# Reading the interface between a minibinder and Helicobacter CutA

The binder covered a patch of CutA, the divalent-cation tolerance protein of Helicobacter, formed by the face of one helix, the end of another with the loop that follows it, and a few nearby strand residues. This surface mixes small polar groups and charged side chains with some exposed hydrophobic ones. The 78-residue minibinder lay across it mainly with its first and third helices.

Target sequence: MRLMLLQTTTTESNAKLLIEIALQSRLCPCIQQTQIQSSYVWKKDSNFSQIVSEAEVLLNFKVFKKDFKKLKKDLLENHAYELPEIVGIKLYKVSREYKKWCKNAFLDNLE

Starting binder sequence: SRVERMRALLKAMKEVRRRNSGGEPIAPLSEADLQEIADAVRRLFGTEFSAELIEFIRQYFRRNFGEEYFEELMRLLQ

In silico complex, binder last:
Amino acid sequence: MRLMLLQTTTTESNAKLLIEIALQSRLCPCIQQTQIQSSYVWKKDSNFSQIVSEAEVLLNFKVFKKDFKKLKKDLLENHAYELPEIVGIKLYKVSREYKKWCKNAFLDNLE
Amino acid sequence: SRVERMRALLKAMKEVRRRNSGGEPIAPLSEADLQEIADAVRRLFGTEFSAELIEFIRQYFRRNFGEEYFEELMRLLQ
């Protein structure tokens, strides 16, 4: 089984919702978030674009390849952006005990 | 549950956005659209709104409708 990252960016409040959905789905045992500053080009009208900078949250979801599409669908349905960035990243190597932990993370009941 | 109520609110706001956007990133809102969202907020969360909920709505509005519409929504929720 291959462990992957699903990566997306969003608002801080939407990140909280996405994290809760992913953990409740039991598809993703580990999520890391970081505050980032994003800069991008945004089309203002047919003739003009503007540069936008804003604070966002970057989310990295640990997910096995077999569950990636299900998690992506759940996150897209609950993403606050119309054009969300969702990127899948293959992990070259994962420490054996961490991967084993991820595989077994949902064997016990959550309280 | 709180998660299901948050999902329902997000779904309602996305539907309003979709029917008004015409393919544009920022969707204009009518007074009726704002009332529809306000009604959804009251139906799902009653009359007491956590700071977390208010911030969730504010960030969604800023990105999808504009901050001025958020101020109008808060007036309707008074």

All structures and outcomes here were computed, with the effect of each change inferred from a prediction rather than measured. Each variant was built on the best design so far, called the working design, and compared with it.

## 1. Q59G/N64M

This variant was predicted to bind worse. In the binder's third helix, Gln59 had hydrogen-bonded to the target's Thr11 and Ser13, and Asn64 to the backbone of the target's Ala80. Neither new side chain is suited to replacing those bonds, which may explain the loss, although the variant could not be placed reliably on the target.

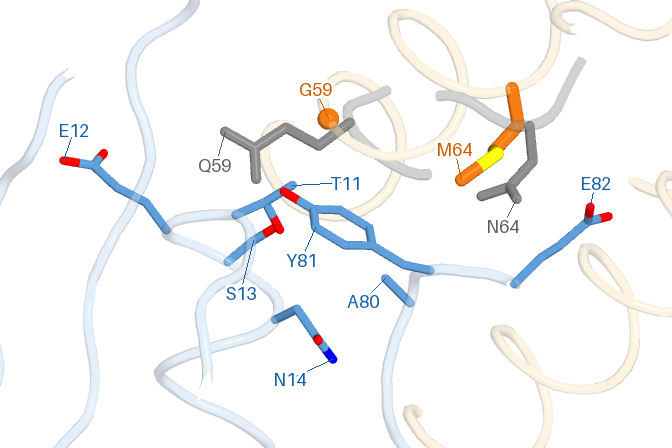
Q59G and N64M near the target's Thr11, Ser13 and Ala80, with old side chains in gray, new ones in orange and target residues in blue. These views use one predicted model apiece and draw its polar contacts as dashes; the description keeps to bonds found in a majority of the models.

## 2. F56A/R63K

Computed binding stayed about level, and the pair was not kept. The binder's Phe56 had rested against the target's Ser13, Asn14 and Leu17, whereas alanine only grazed Ser13. Lysine at 63 lost arginine's hydrogen bond to the target's Tyr40 but preserved its salt bridge with Glu54 and packing against Tyr81. The contacts did not explain why losing the ring cost so little.

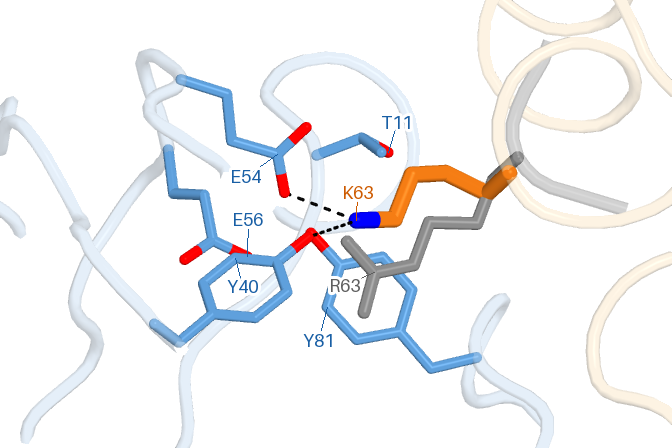
R63K beside the target's Tyr40, Glu54 and Tyr81.

## 3. L10K/E55R

Predicted binding was far weaker. The binder's Leu10 had sat against the target's Asn78, while Glu55 of the binder only brushed the target's Ser13. No dependable complex emerged. A charge in place of a packed leucine could be costly, but so could the charge reversal at 55.

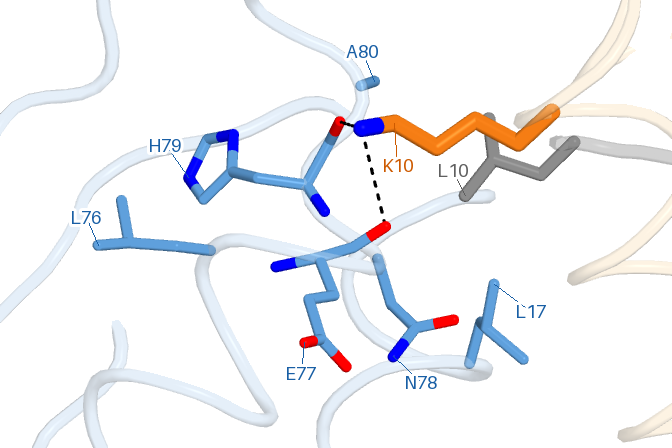
L10K among the target's Leu17, Asn78 and His79.

## 4. F56L/Y60W

Computed binding went down sharply. The binder's Phe56 had covered the target's Ser13, Asn14 and Leu17, and its Tyr60, one turn along, had met the target's Ala80. Reshaping both neighbours may have spoiled the fit, though the modelled placement was too uncertain to show how.

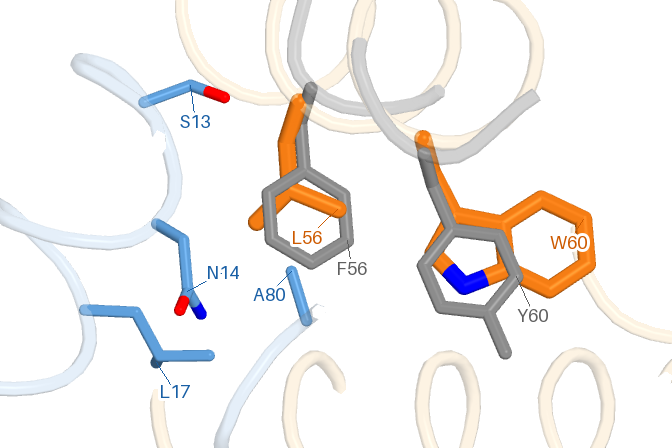
F56L and Y60W with the target's Ser13, Asn14, Leu17 and Ala80.

## 5. E55G/N64K

This pair was also predicted to bind far worse. It replaced the binder asparagine that bonded to the backbone of the target's Ala80 and put glycine, which tends to destabilize helices, into the third helix. Either could have contributed, and there was no trustworthy structure to inspect.

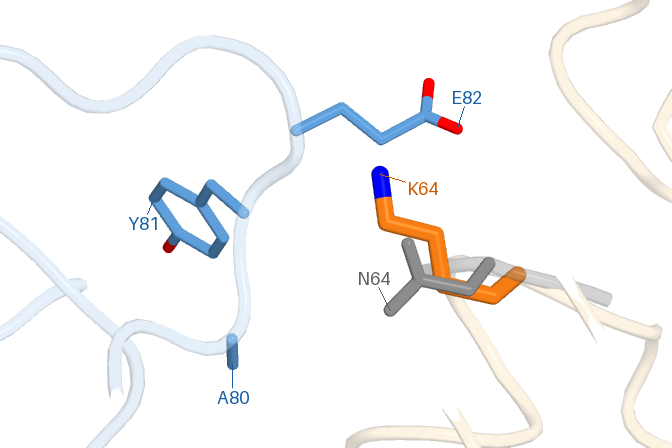
N64K next to the target's Ala80, Tyr81 and Glu82.

## 6. E52W/Q59E

Computed binding went up by a large margin, and this became the working design. The binder's Glu52 had formed a salt bridge with the target's Lys16. Tryptophan gave that up but spread over the target's Ser13, Lys16 and Leu17 and hydrogen-bonded to the Ser13 backbone. Glutamate at 59 retained glutamine's bonds to the target's Thr11 and Ser13 and added its own to that backbone. The binder's Met6 also gained contact with the target's Leu17.

A broad ring can bury exposed hydrophobic surface, and a carboxylate suits the start of a helix, where backbone NH groups lack partners. Both are plausible contributions, but neither substitution was made alone.

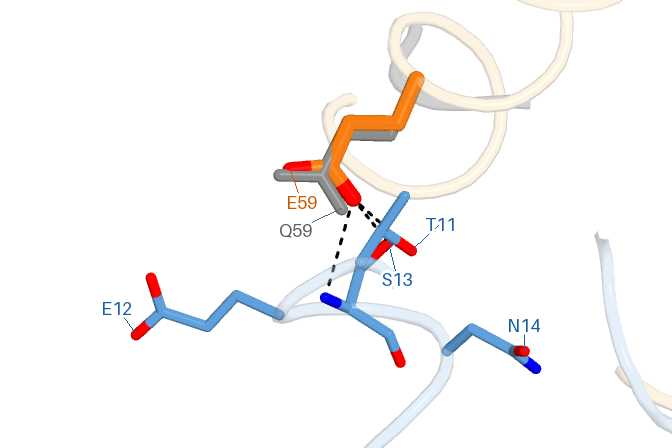
Q59E facing the target's Thr11, Glu12, Ser13 and Asn14.

## 7. R7F/R62Y

The variant was predicted to bind much worse. The binder's Arg7, in the first helix, had lain against the target's Ile21 and Asn78 and hydrogen-bonded to the latter, while phenylalanine touched the target's Glu77 instead. Tyrosine at 62, in the third helix, lost arginine's salt bridge with the target's Glu54. The binder's Trp52 and Phe56 also came away from the target's Leu17, suggesting a wider disturbance.

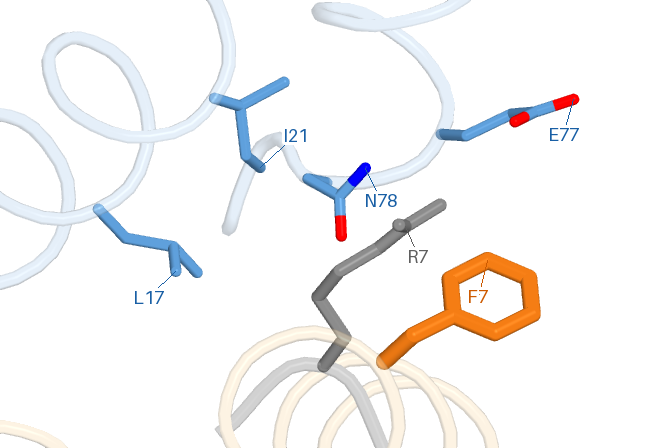
R7F with the target's Leu17, Ile21, Glu77 and Asn78.

## 8. W52E/E59R

Predicted binding fell steeply. The binder lost its tryptophan, and a long positive side chain replaced the glutamate that had bonded to the target's Thr11 and Ser13. This sequence differed from the starting one only by Arg59, yet found no convincing position on the target, which suggests arginine fitted that site poorly.

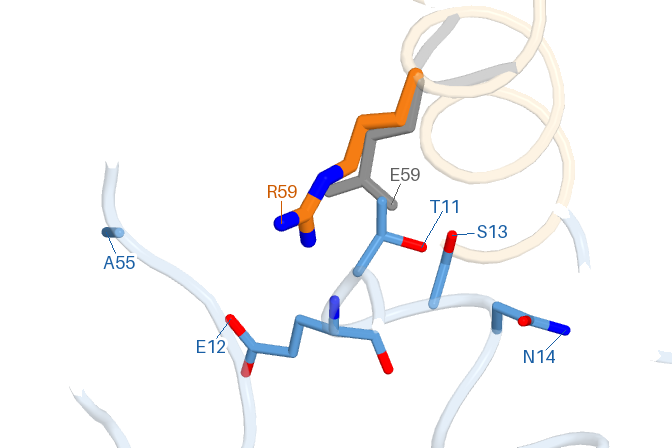
E59R near the target's Thr11, Glu12 and Ser13, with the variant laid onto the earlier design's pose.

## 9. Y60F/R63E

Computed binding hardly moved, so the working design stood. Phenylalanine at 60 still met the target's Ala80, suggesting the hydroxyl was dispensable. Glutamate at 63 stayed against the target's Tyr81 but lost the hydrogen bond to it and the salt bridges with the target's Glu54 and Glu56, leaving like charges close together. A new bond from the binder's Arg17 to the target's Ala80 backbone may have compensated.

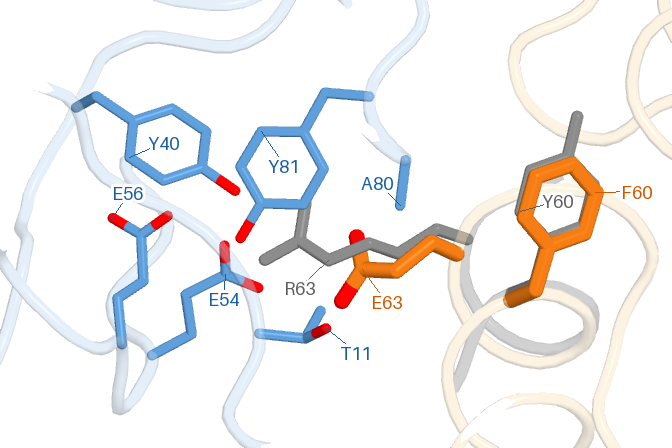
Y60F and R63E near the target's Glu54, Glu56, Ala80 and Tyr81.

## 10. R2K/R62Y

Predicted binding was essentially unchanged, and neither substitution was carried forward. The binder's Arg2 and Arg62 had formed salt bridges with the target's Glu20 and Glu54, respectively, and neither replacement held a steady contact. Those bridges apparently mattered little, which casts suspicion on R7F in variant 7.

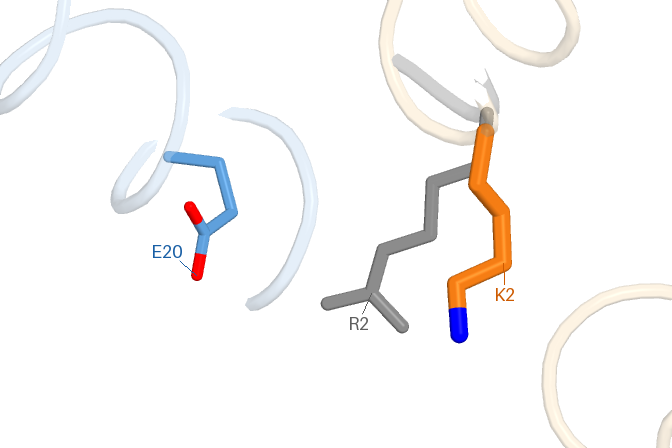
R2K opposite the target's Glu20.

## 11. V3A/R7F

Here computed binding dropped a long way. Alanine at 3 lost valine's contact with the target's Glu20. Phenylalanine at 7 again traded the target's Ile21 and Asn78 for Glu77, and the binder's Lys14 again lost its bond to that glutamate's backbone. The repeated pattern suggests that Arg7 helped seat the first helix, although it was never changed alone.

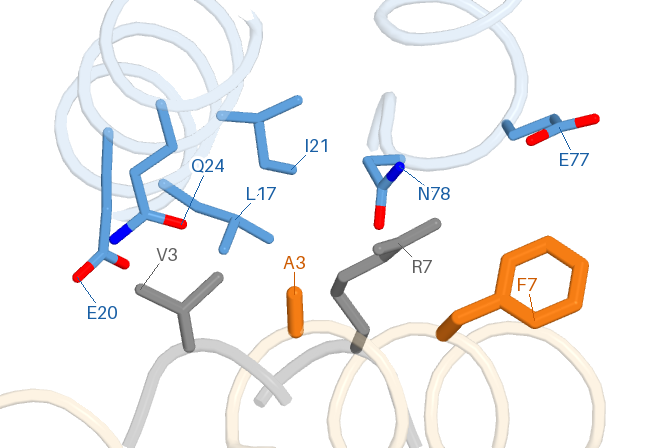
V3A and R7F with the target's Glu20, Ile21, Glu77 and Asn78.

## 12. E55L/N64H

This variant was predicted to bind better and became the working design. Leucine at 55 settled against the target's Ser13, which glutamate had only skimmed. The binder's Asn64 had by now kept little contact with the target's Ala80, and histidine restored the backbone hydrogen bond. The added packing, the recovered bond or both could account for the gain.

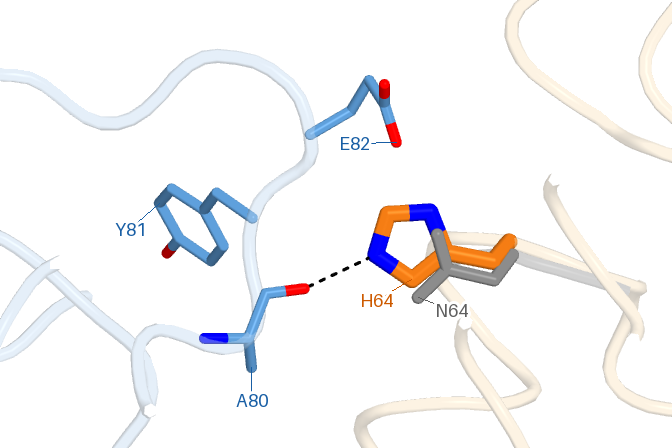
N64H beside the target's Ala80, Tyr81 and Glu82.

## 13. R17A/L55I

Predicted binding was much weaker. Alanine at 17, in the first helix, lost both the packing and the salt bridge that arginine had made with the target's Glu82. Isoleucine at 55, which branches closer to the backbone than leucine, scarcely reached the target's Ser13. Both helices lost contact, so the cost could not be assigned to one.

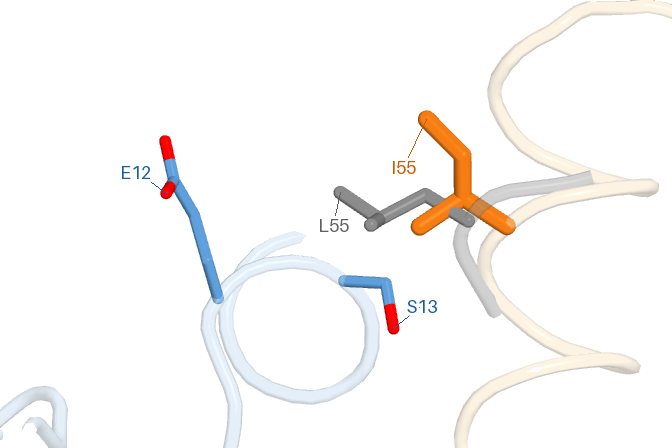
L55I next to the target's Glu12 and Ser13.

## 14. F56W/R63N

Computed binding went far down. Tryptophan may have been too bulky for the space the binder's Phe56 filled against the target's Ser13, Asn14 and Leu17. Asparagine at 63 could not form a salt bridge with the target's Glu54, though variant 9 had tolerated that loss. The predicted complex was too uncertain to settle the cause.

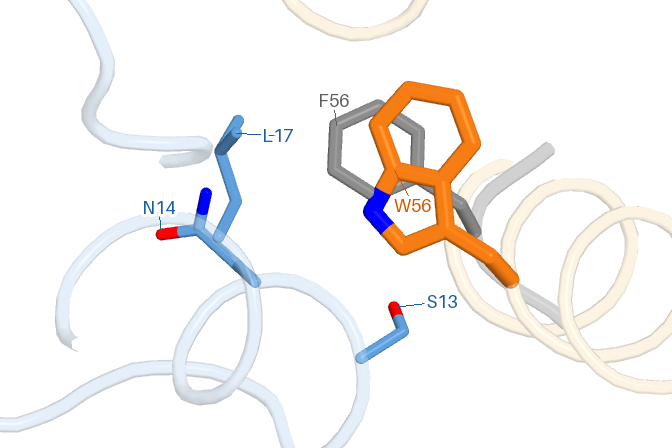
F56W with the target's Ser13, Asn14 and Leu17.

## 15. R17Y/R62E

Predicted binding was stronger, and both substitutions entered the working design. Tyrosine at 17 kept the packing against the target's Glu82, while the binder's neighbouring Arg18 moved in to pack there and take over the salt bridge. Position 62 had no steady contact before or after. The visible change was therefore around the target's Glu82, but an indirect contribution from R62E remained possible.

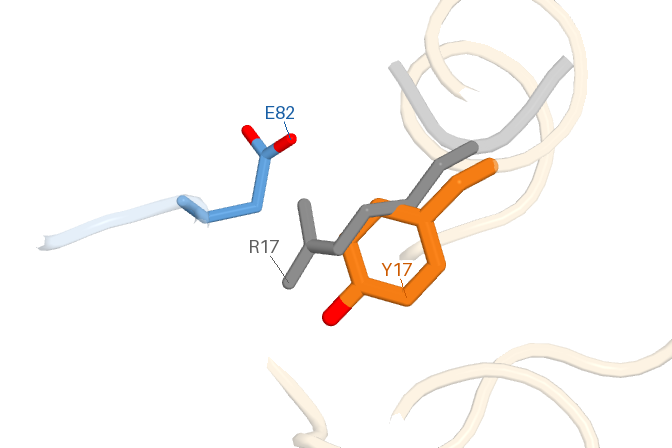
R17Y beside the target's Glu82.

## 16. A12F/R43E

There was no appreciable change in computed binding, and the pair was dropped. Binder positions 12 and 43, in the first and second helices, made no lasting contact with the target in either form, which fits the neutral result.

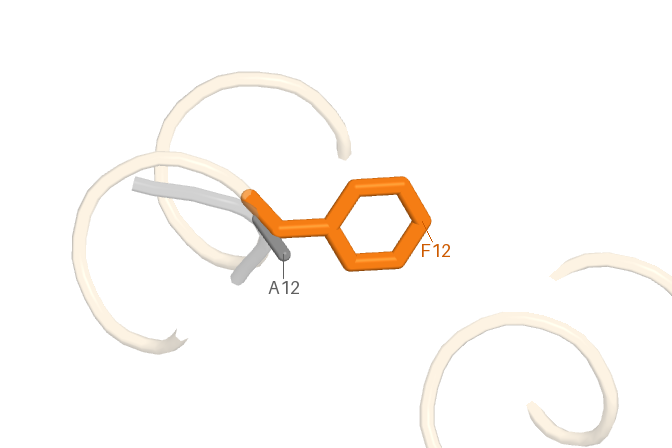
A12F, with no target residue close enough to be drawn.

## 17. W52F/E59R

The variant was predicted to bind far worse. Phenylalanine lacks the ring NH with which tryptophan can bond to the target's Ser13 backbone, and arginine at 59 cannot accept hydrogen bonds as glutamate does. As in variant 8, changing both positions left no reliable complex, so these explanations remained inferences.

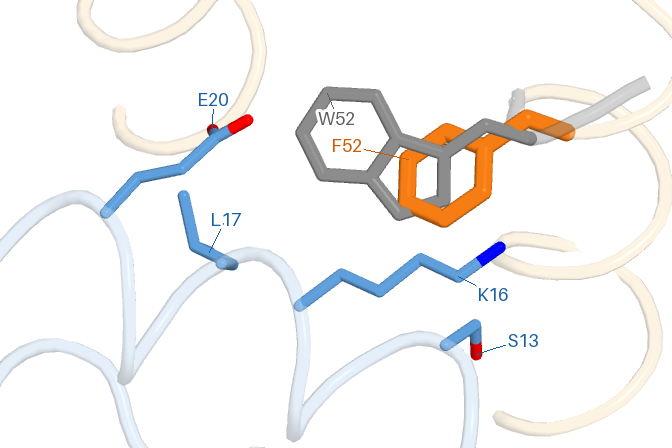
W52F near the target's Ser13, Lys16, Leu17 and Glu20.

## 18. V3F/L10I

Computed binding went down heavily. Valine at 3 had touched the target's Glu20, and phenylalanine also reached its Leu17, Ile21 and Gln24. Isoleucine at 10 kept leucine's contact with the target's Asn78. However, the binder's Arg7 lost its packing against the target's Ile21 and its hydrogen bond to Asn78, so the new ring may have displaced interactions worth more than those it added.

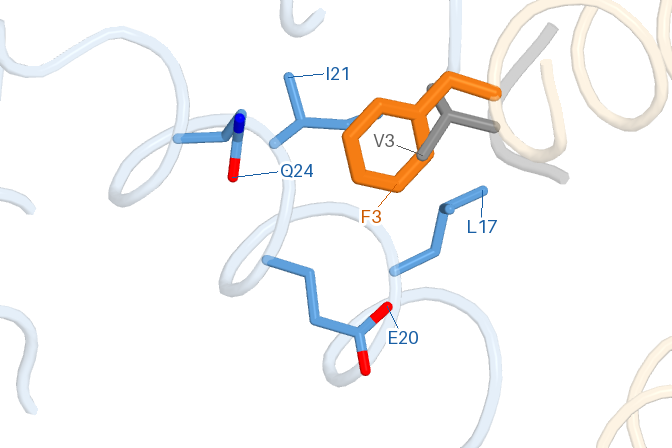
V3F among the target's Leu17, Glu20, Ile21 and Gln24, with the old binder laid onto the new pose.

## What this target wants from a binder

The best design was variant 15, which carried R17Y/E52W/E55L/Q59E/R62E/N64H and was predicted to bind far better than the start.

Final binder sequence: SRVERMRALLKAMKEVYRRNSGGEPIAPLSEADLQEIADAVRRLFGTEFSAWLILFIREYFERHFGEEYFEELMRLLQ

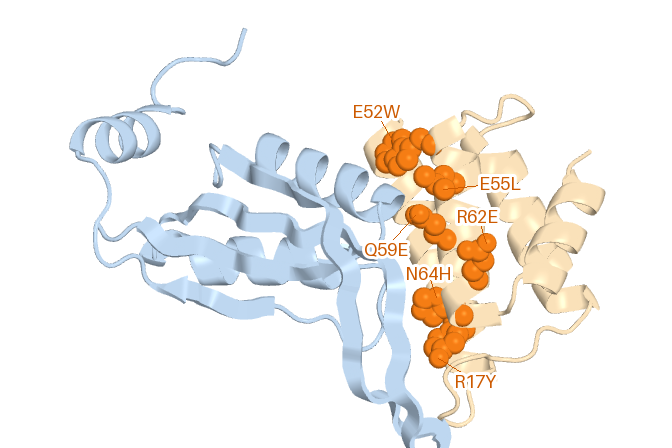
The final complex, with the target in pale blue, the binder in pale orange and the side chains that differ from the start as orange spheres.

Along the binder's third helix, the predictions favored tryptophan at 52 over the target's Ser13, Lys16 and Leu17, together with a hydrogen-bond acceptor, glutamate, at 59 beside the target's Thr11 and Ser13. That pair brought the largest gain. They also favored leucine at 55 for packing, paired with histidine at 64 to reach the target's Ala80 backbone.

On the first helix, they favored keeping Arg7 and Leu10 against the target's Asn78, valine at 3, and tyrosine at 17 with Arg18 at the target's Glu82. Salt bridges from binder positions 2, 62 and 63 appeared more expendable.

The predictions argued against arginine at 59, phenylalanine at 3 or 7, lysine at 10, alanine at 17, tryptophan at 56 or 60, and glycine in the third helix. All were tried in pairs, so the firmest warnings are the two that recurred with different partners, R7F and E59R.